A tryptophan on a loop of the Ligilactobacillus dUTPase marks the site this design addresses, with a lysine on either side of it and helices nearby. The binder is a 74-residue minibinder. Every structure here is a computer model of the two proteins together, and every outcome is a prediction drawn from such models, not a measurement.

The target sequence: MKVNEMSVIARHAMLPSYISMANFSERERQAALYTDLSLSVSELFLEVQSDKSQVILDKFCNSVCRFLLVASSQNLLDKFLLDKIQFAQFKNKWASKSFNTVYLIMEQQILNAYFKHQMDDLIHAWHMLLKFGAVDLRFSEEEIEDRFFQLFSK

The starting binder: NSGLPDAEAVDRLLEQLKQELPHVDPDVYMDIMLIIYEGGEDVEADFKEAFEKNVSPEDAERMMKIIRAYLASQ

Structure prediction before any mutation:
């Protein structure tokens, strides 16, 4: 997956925060990035019950975008890189039996990264998102990349 | 009882696996955590399915031994 190129696009997309504030300190900017990531994941999991695969793909790509923004802010982009072998390995993972459990574990990992500085948890949540997309939602790497570029390239 | 796993016991399990099998892909440990918290009817079958394509048979056997000890302690 073209994570480096996608991260450049994400930073230039100038996405608005879900919660708008007049002034952002560095601490508030970090809180906003994590809030936006958490809310994007919540929107994805609200949508996965629909039969609207294109809308689900759009929410999935938005979550990818928000993950890349947090990774960039934490200087973790090198840990988010994927080669073709790593993405193909996600397709070999077993299908989730509880979307509620996937959601709750992802949110816990995001919050552990924010509150406890457990950045390995953020990396694992990133991999959980990609596996969820590839296995549980059945999106191809190409579908994700193409839609991400369509949504966020300007 | 809430039915939720003991979080400290899960953390100890994952730490033991990382120490004894440090070469295993860290994403396998996330699959283990997911399977434990999902609490399916046959968690041992779920673990074996999760390891089938991502872990060598030798490593899978070692991991299952450690996991079974965890399950027995719960």
């Amino acid at each position: 997956m073209k994570v480096n190129e996608m991260s450049v696009i994400a930073r230039h997309a100038m996405l608005p925060s879900y919660i708008s504030m007049a002034n952002f300190s560095e601490r508030e900017r970090q809180a906003a990035l994590y809030t936006d990531l958490s809310l994007s994941v919540s929107e994805l999991f609200l949508e996965v019950q629909s039969d609207k695969s294109q809308v689900i793909l759009d929410k999935f790509c938005n979550s990818v975008c928000r993950f890349l923004l947090v990774a960039s802010s934490q200087n973790l982009l090198d840990k988010f890189l994927l080669d073709k072998i790593q993405f193909a390995q996600f397709k070999n993972k077993w299908a989730s039996k509880s979307f509620n459990t996937v959601y709750l574990i992802m949110e816990q990992q995001i919050l552990n990264a924010y509150f406890k500085h457990q950045m390995d948890d953020l990396i694992h949540a990133w991999h959980m998102l990609l596996k969820f997309g590839a296995v549980d939602l059945r999106f191809s790497e190409e579908e994700i990349e193409d839609r991400f570029f369509q949504l966020f390239s300007k | 009882n809430s039915g939720l796993p003991d979080a400290e016991a899960v953390d100890r399990l994952l730490e033991q696996l990382k120490q004894e099998l440090p070469h295993v892909d860290p994403d396998v440990y996330m699959d283990i955590m997911l399977i434990i918290y999902e609490g399916g009817e046959d968690v041992e079958a779920d673990f074996k399915e999760a390891f089938e394509k991502n872990v060598s048979p030798e490593d899978a056997e070692r991991m299952m031994k450690i996991i079974r000890a965890y399950l027995a302690s719960q």

The tryptophan is target W94. From the binder's second helix, L34, I35 and E38 lie against it, joined by E49 and A50 from the third. Binder D31 and D46 form salt bridges with the flanking lysines, target K93 and K97 respectively.

The first candidate combines P26S and E49N. Binder P26, in the second helix, only grazes target H124, while E49 rests on W94. The pair ranks better, and both edits carry forward. S26 now hydrogen bonds to target D120, and N49 bonds to the backbone of target N92 and W94 while lying against K93. Short polar side chains seem to suit both spots, though the credit cannot be divided between them.

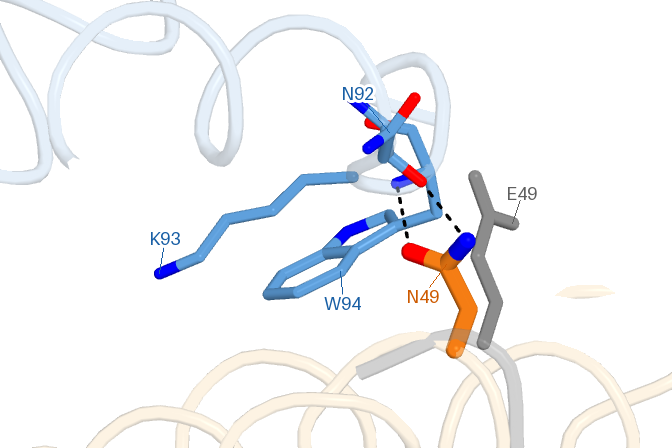
E49N beside target N92, K93 and W94, with the old binder laid onto the new pose; the old side chain is gray, the new one orange and the target's residues blue. Throughout, dashed lines are the polar contacts of just the one model drawn; the description keeps to bonds found in a majority of the models.

Next come D31M and E38K. Binder D31 pairs with target K93, touches W94 and hydrogen bonds to H124. E38 hydrogen bonds to target W94 and to the backbone of K97 and S98. This candidate ranks far worse than the best design so far, and its placement is too uncertain to read contacts from. Losing both acids and adding a positive charge beside a lysine-bearing loop is a plausible cause.

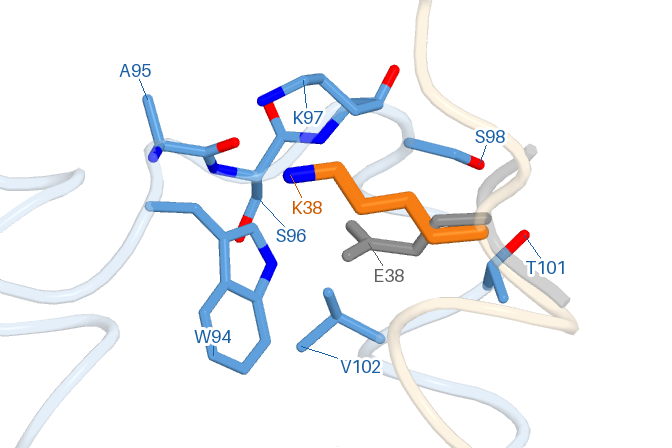
E38K, laid onto the earlier design's pose, near target W94, K97 and S98.

M30N and E38L change a methionine lying against target D120, D121 and H124, along with the glutamate that holds the loop. Together they are predicted to be strongly deleterious. N30 stays against H124 and hydrogen bonds to target Q109, but L38 merely leans on W94. A leucine side chain cannot make the glutamate's hydrogen bonds, which probably accounts for part of the loss.

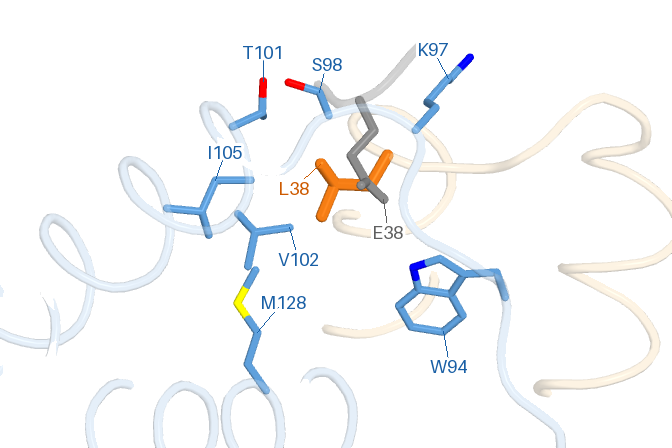
E38L among target W94, K97, S98 and T101.

Another candidate brings in two arginines, E38R and K53R. The first replaces the loop-bound glutamate, and the second a lysine on a binder loop that skims target Q89 and N92. It ranks worse. R53 hardly reaches N92, while R38 lies against target K97 and S98 without the old hydrogen bonds. Its positive charge sits close to that of K97, so repulsion may add to the cost.

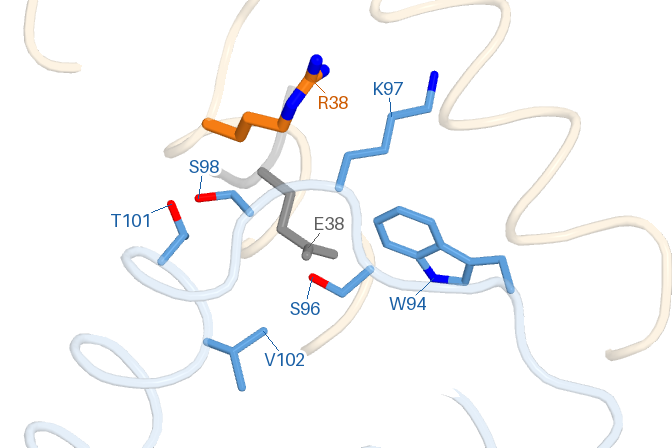
E38R with target W94, S96, K97 and S98.

With M30L and E38L, leucines replace both the methionine beside target H124 and the glutamate bonded to the W94 loop. The result ranks far worse, and the binder finds no dependable position on the target. Both side chains keep some bulk, so the missing carboxylate is a natural suspect, although M30L could contribute.

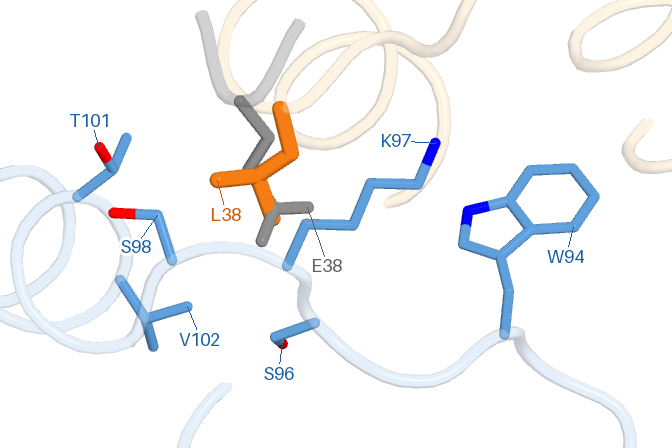
E38L near target W94, K97, S98 and V102.

D27S and L34T both fall in the second helix. Binder D27 hydrogen bonds to target H127, and L34 nestles among target W94, V102, I105 and M128. The combination is predicted to be neutral and is not kept. S27 gives up H127 and only brushes H124, T34 retains W94 and I105, and binder E38 gains a hydrogen bond to target S96. The H127 bond and the leucine's full reach appear dispensable, unless gains offset their loss.

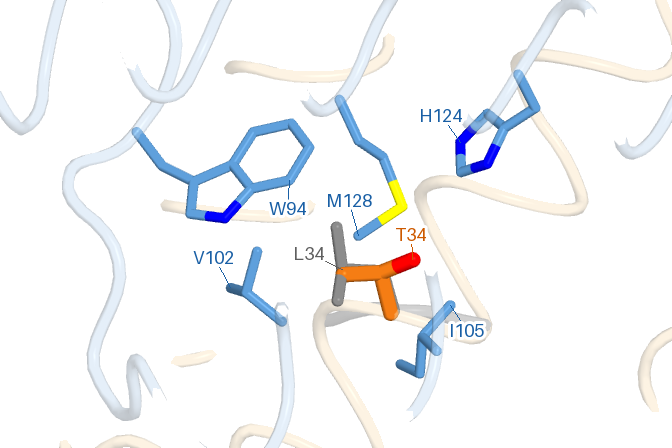
L34T among target W94, V102, I105 and M128.

S26R and E38F put large side chains in place of the serine bonded to target D120 and the glutamate bonded to the loop. The prediction is strongly deleterious, with no trustworthy arrangement of the complex. An aromatic ring might look like good company for a tryptophan, but it probably cannot stand in for a carboxylate's bonds to backbone. The arginine's share is unknown.

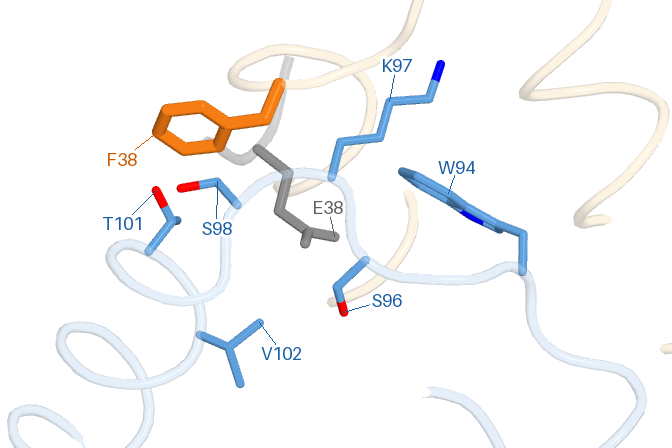
E38F alongside target W94, K97 and T101.

L34R, on its own, changes the leucine that sits among target W94, V102, I105 and M128. It ranks worse. The arginine still touches I105 and M128 and hydrogen bonds to target S96, but it also comes near the positive charge of target K131. The new bond probably does not repay the cost of bringing a charge into a greasy patch.

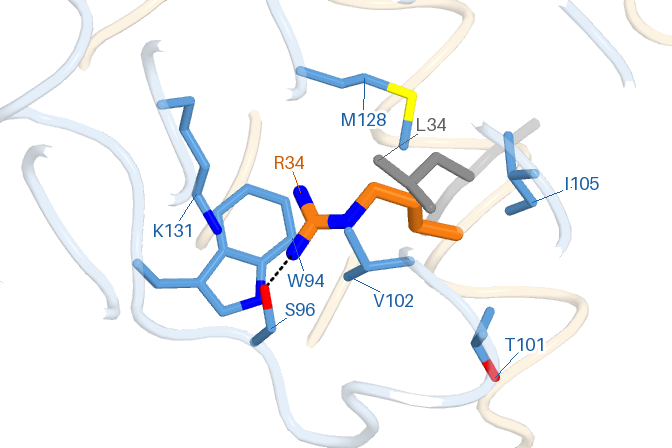
L34R with target S96, I105, M128 and K131.

D31E lengthens the acid that meets target K93, W94 and H124, while M33I alters a methionine at the fringe of target I105 and Q109. These edits are predicted to be deleterious. E31 loses the salt bridge and the H124 bonds, keeping only faint contact with K93 and W94, and I33 just reaches I105. The longer acid may fit poorly, or the branched isoleucine may suit the helix less well.

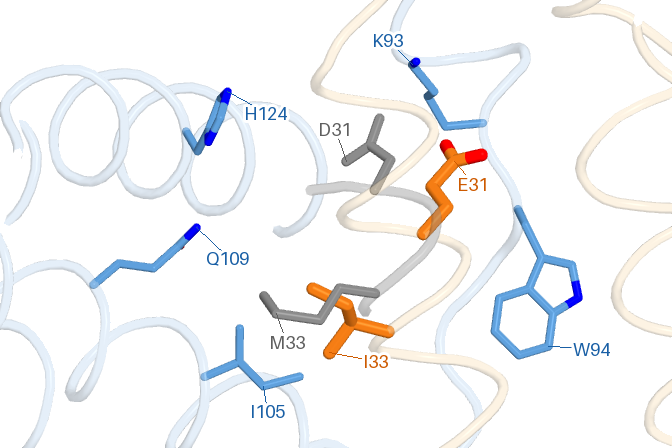
D31E and M33I facing target K93, W94, I105, Q109 and H124.

I32V trims a second-helix residue that has no lasting contact with the target. The candidate ranks about level with the best design so far and is set aside. Valine stays clear of the target too, so the interface presumably has little to respond to.

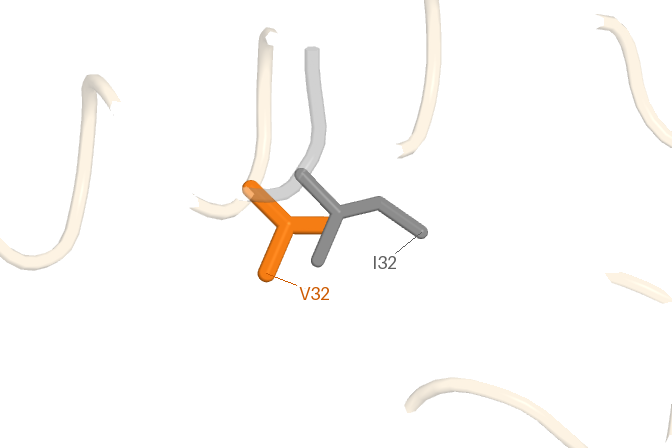
I32V, with no target residue close enough to be drawn.

The neighboring edits S26Q and D27R replace the binder's hydrogen bond partners for target D120 and H127. This pair ranks worse. Both bonds disappear: Q26 makes only glancing contact with D120, and R27 lies along target I123 and H124. Since the H127 bond also vanishes in the neutral D27S candidate, the lost D120 bond or the arginine's size and charge is the likelier cause.

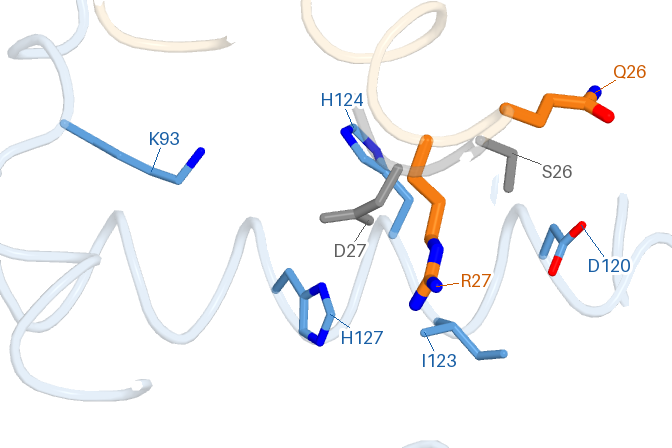
S26Q and D27R near target D120, I123, H124 and H127.

D31S and M33Q return to the aspartate paired with target K93 and the methionine at the edge of I105. The combination is predicted to be deleterious. S31 touches only target W94 and Q33 settles against I105, while binder M30 loses target H124 and binder L34 trades W94 and M128 for T101. Looser packing along the helix may be responsible, but it cannot be pinned on either edit.

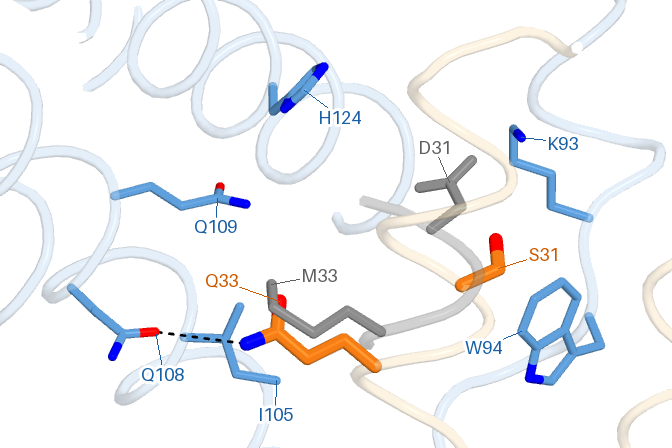
D31S and M33Q opposite target K93, W94, I105 and H124.

E38L now appears alone, replacing the glutamate that bonds to target W94 and the backbone of K97 and S98. It ranks far worse, and no reliable bound arrangement emerges. Here the damage belongs to one edit. Leucine is similar in size to glutamate, which suggests that the loop needs the carboxylate, well suited to accepting hydrogen bonds from backbone NH groups and the tryptophan ring's NH.

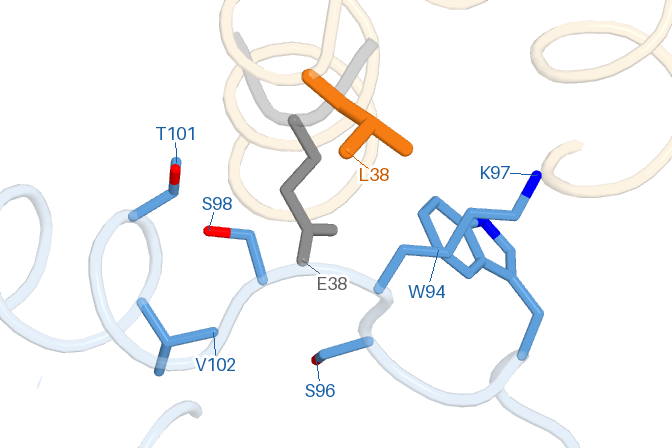
E38L beside target W94, S96, K97 and S98.

D31G removes the side chain that engages target K93, W94 and H124. The edit is predicted to be neutral and does not carry forward. G31 scarcely meets W94, and binder L34 again trades W94 and M128 for T101, but binder N54 picks up a hydrogen bond to K93 and S26 now touches H124. These may compensate. Either way, the salt bridge looks optional, so its loss alone is a poor explanation for the earlier results at position 31.

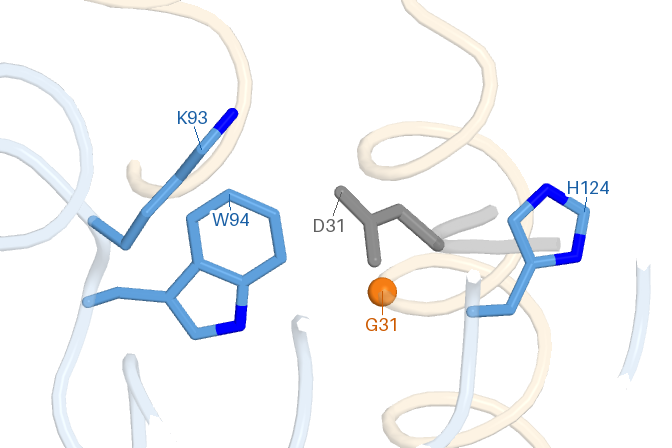
D31G with target K93, W94 and H124.

L34R and E38D change the leucine in the target's hydrophobic patch and shorten the acid bonded to its loop. Together they rank far worse. R34 lies against target W94, I105 and M128, while D38 hydrogen bonds to T101 in place of the loop. Binder D31 and A50 both lose W94, though D27 gains a salt bridge to target K131. Aspartate may be too short for the job, but L34R is costly by itself, which clouds that reading.

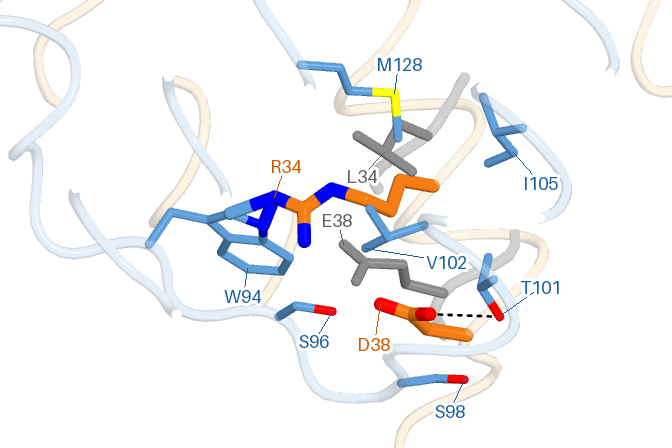
L34R and E38D among target W94, T101, I105 and M128.

K53S shortens the binder loop lysine that skims target Q89 and N92. It is predicted to be beneficial, and this becomes the best design so far. S53 sits against Q89, and binder E38 adds contact with target S96. A small, uncharged residue may let the binder settle closer to the target's lysine-bearing loop, although such modest contact changes explain the gain only in part.

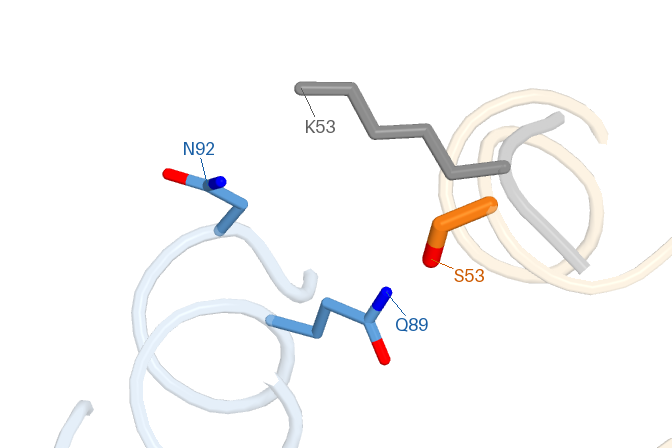
K53S next to target Q89 and N92.

On this new background, L34R again replaces the leucine touching target W94, V102, I105 and M128. The candidate ranks far worse. R34 keeps W94 and I105 and hydrogen bonds to the backbone of target A95, but the binder shifts. Its S26 bonds to target H124 instead of D120, and its M30 leaves D120 and D121. The patch seems to accommodate arginine poorly, here at the expense of contacts farther along the helix.

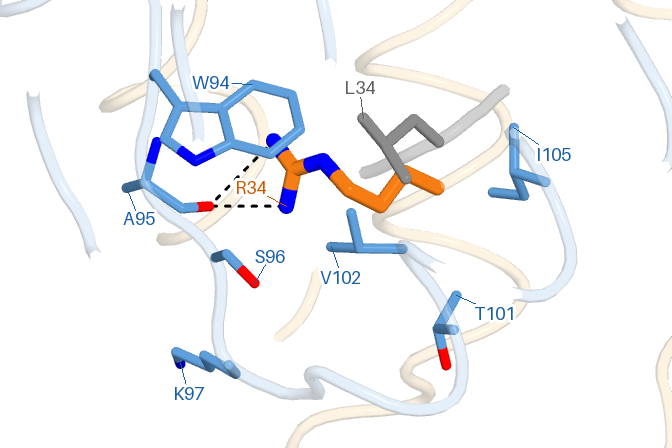
L34R near target W94, A95 and I105.

The best design overall carries P26S, E49N and K53S. It ranks far better than the start, and its interface is predicted with confidence.

Its sequence: NSGLPDAEAVDRLLEQLKQELPHVDSDVYMDIMLIIYEGGEDVEADFKNAFESNVSPEDAERMMKIIRAYLASQ

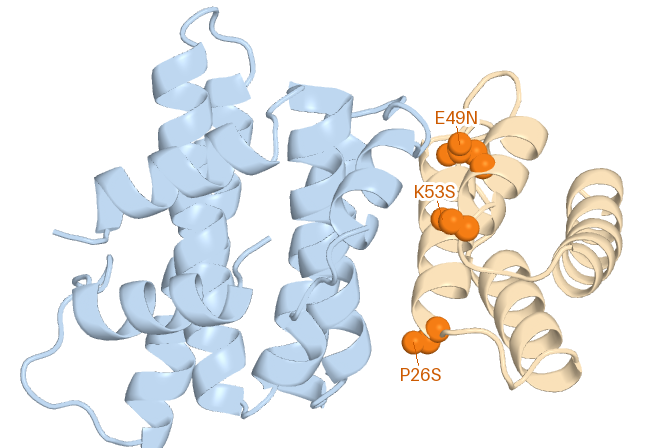
The whole final complex, with the target in pale blue, the binder in pale orange and the side chains changed by P26S, E49N and K53S as orange spheres.

For this target, the predictions favor a binder that surrounds W94 and hydrogen bonds to the backbone of its loop. Glutamate at binder position 38 is the clearest requirement, since every candidate replacing it ranks worse, whether with a hydrophobic residue, a positive one or a shorter acid. Position 34 calls for an uncharged side chain against target W94 and I105: leucine fits, threonine appears tolerable, and arginine is best avoided. Binder I35, Y37, D46 and A50 complete this part of the modeled interface but go untested, and M30 is never edited alone.

Around that center, the predictions favor short polar side chains: serine at 53 beside target Q89 and, tested only as a pair, serine at 26 for target D120 and asparagine at 49 for the loop backbone. The binder's aspartates at 27 and 31 seem less essential than their contacts suggest. Above all, avoid giving up the glutamate's hold on the loop or adding positive charge near the target's lysines.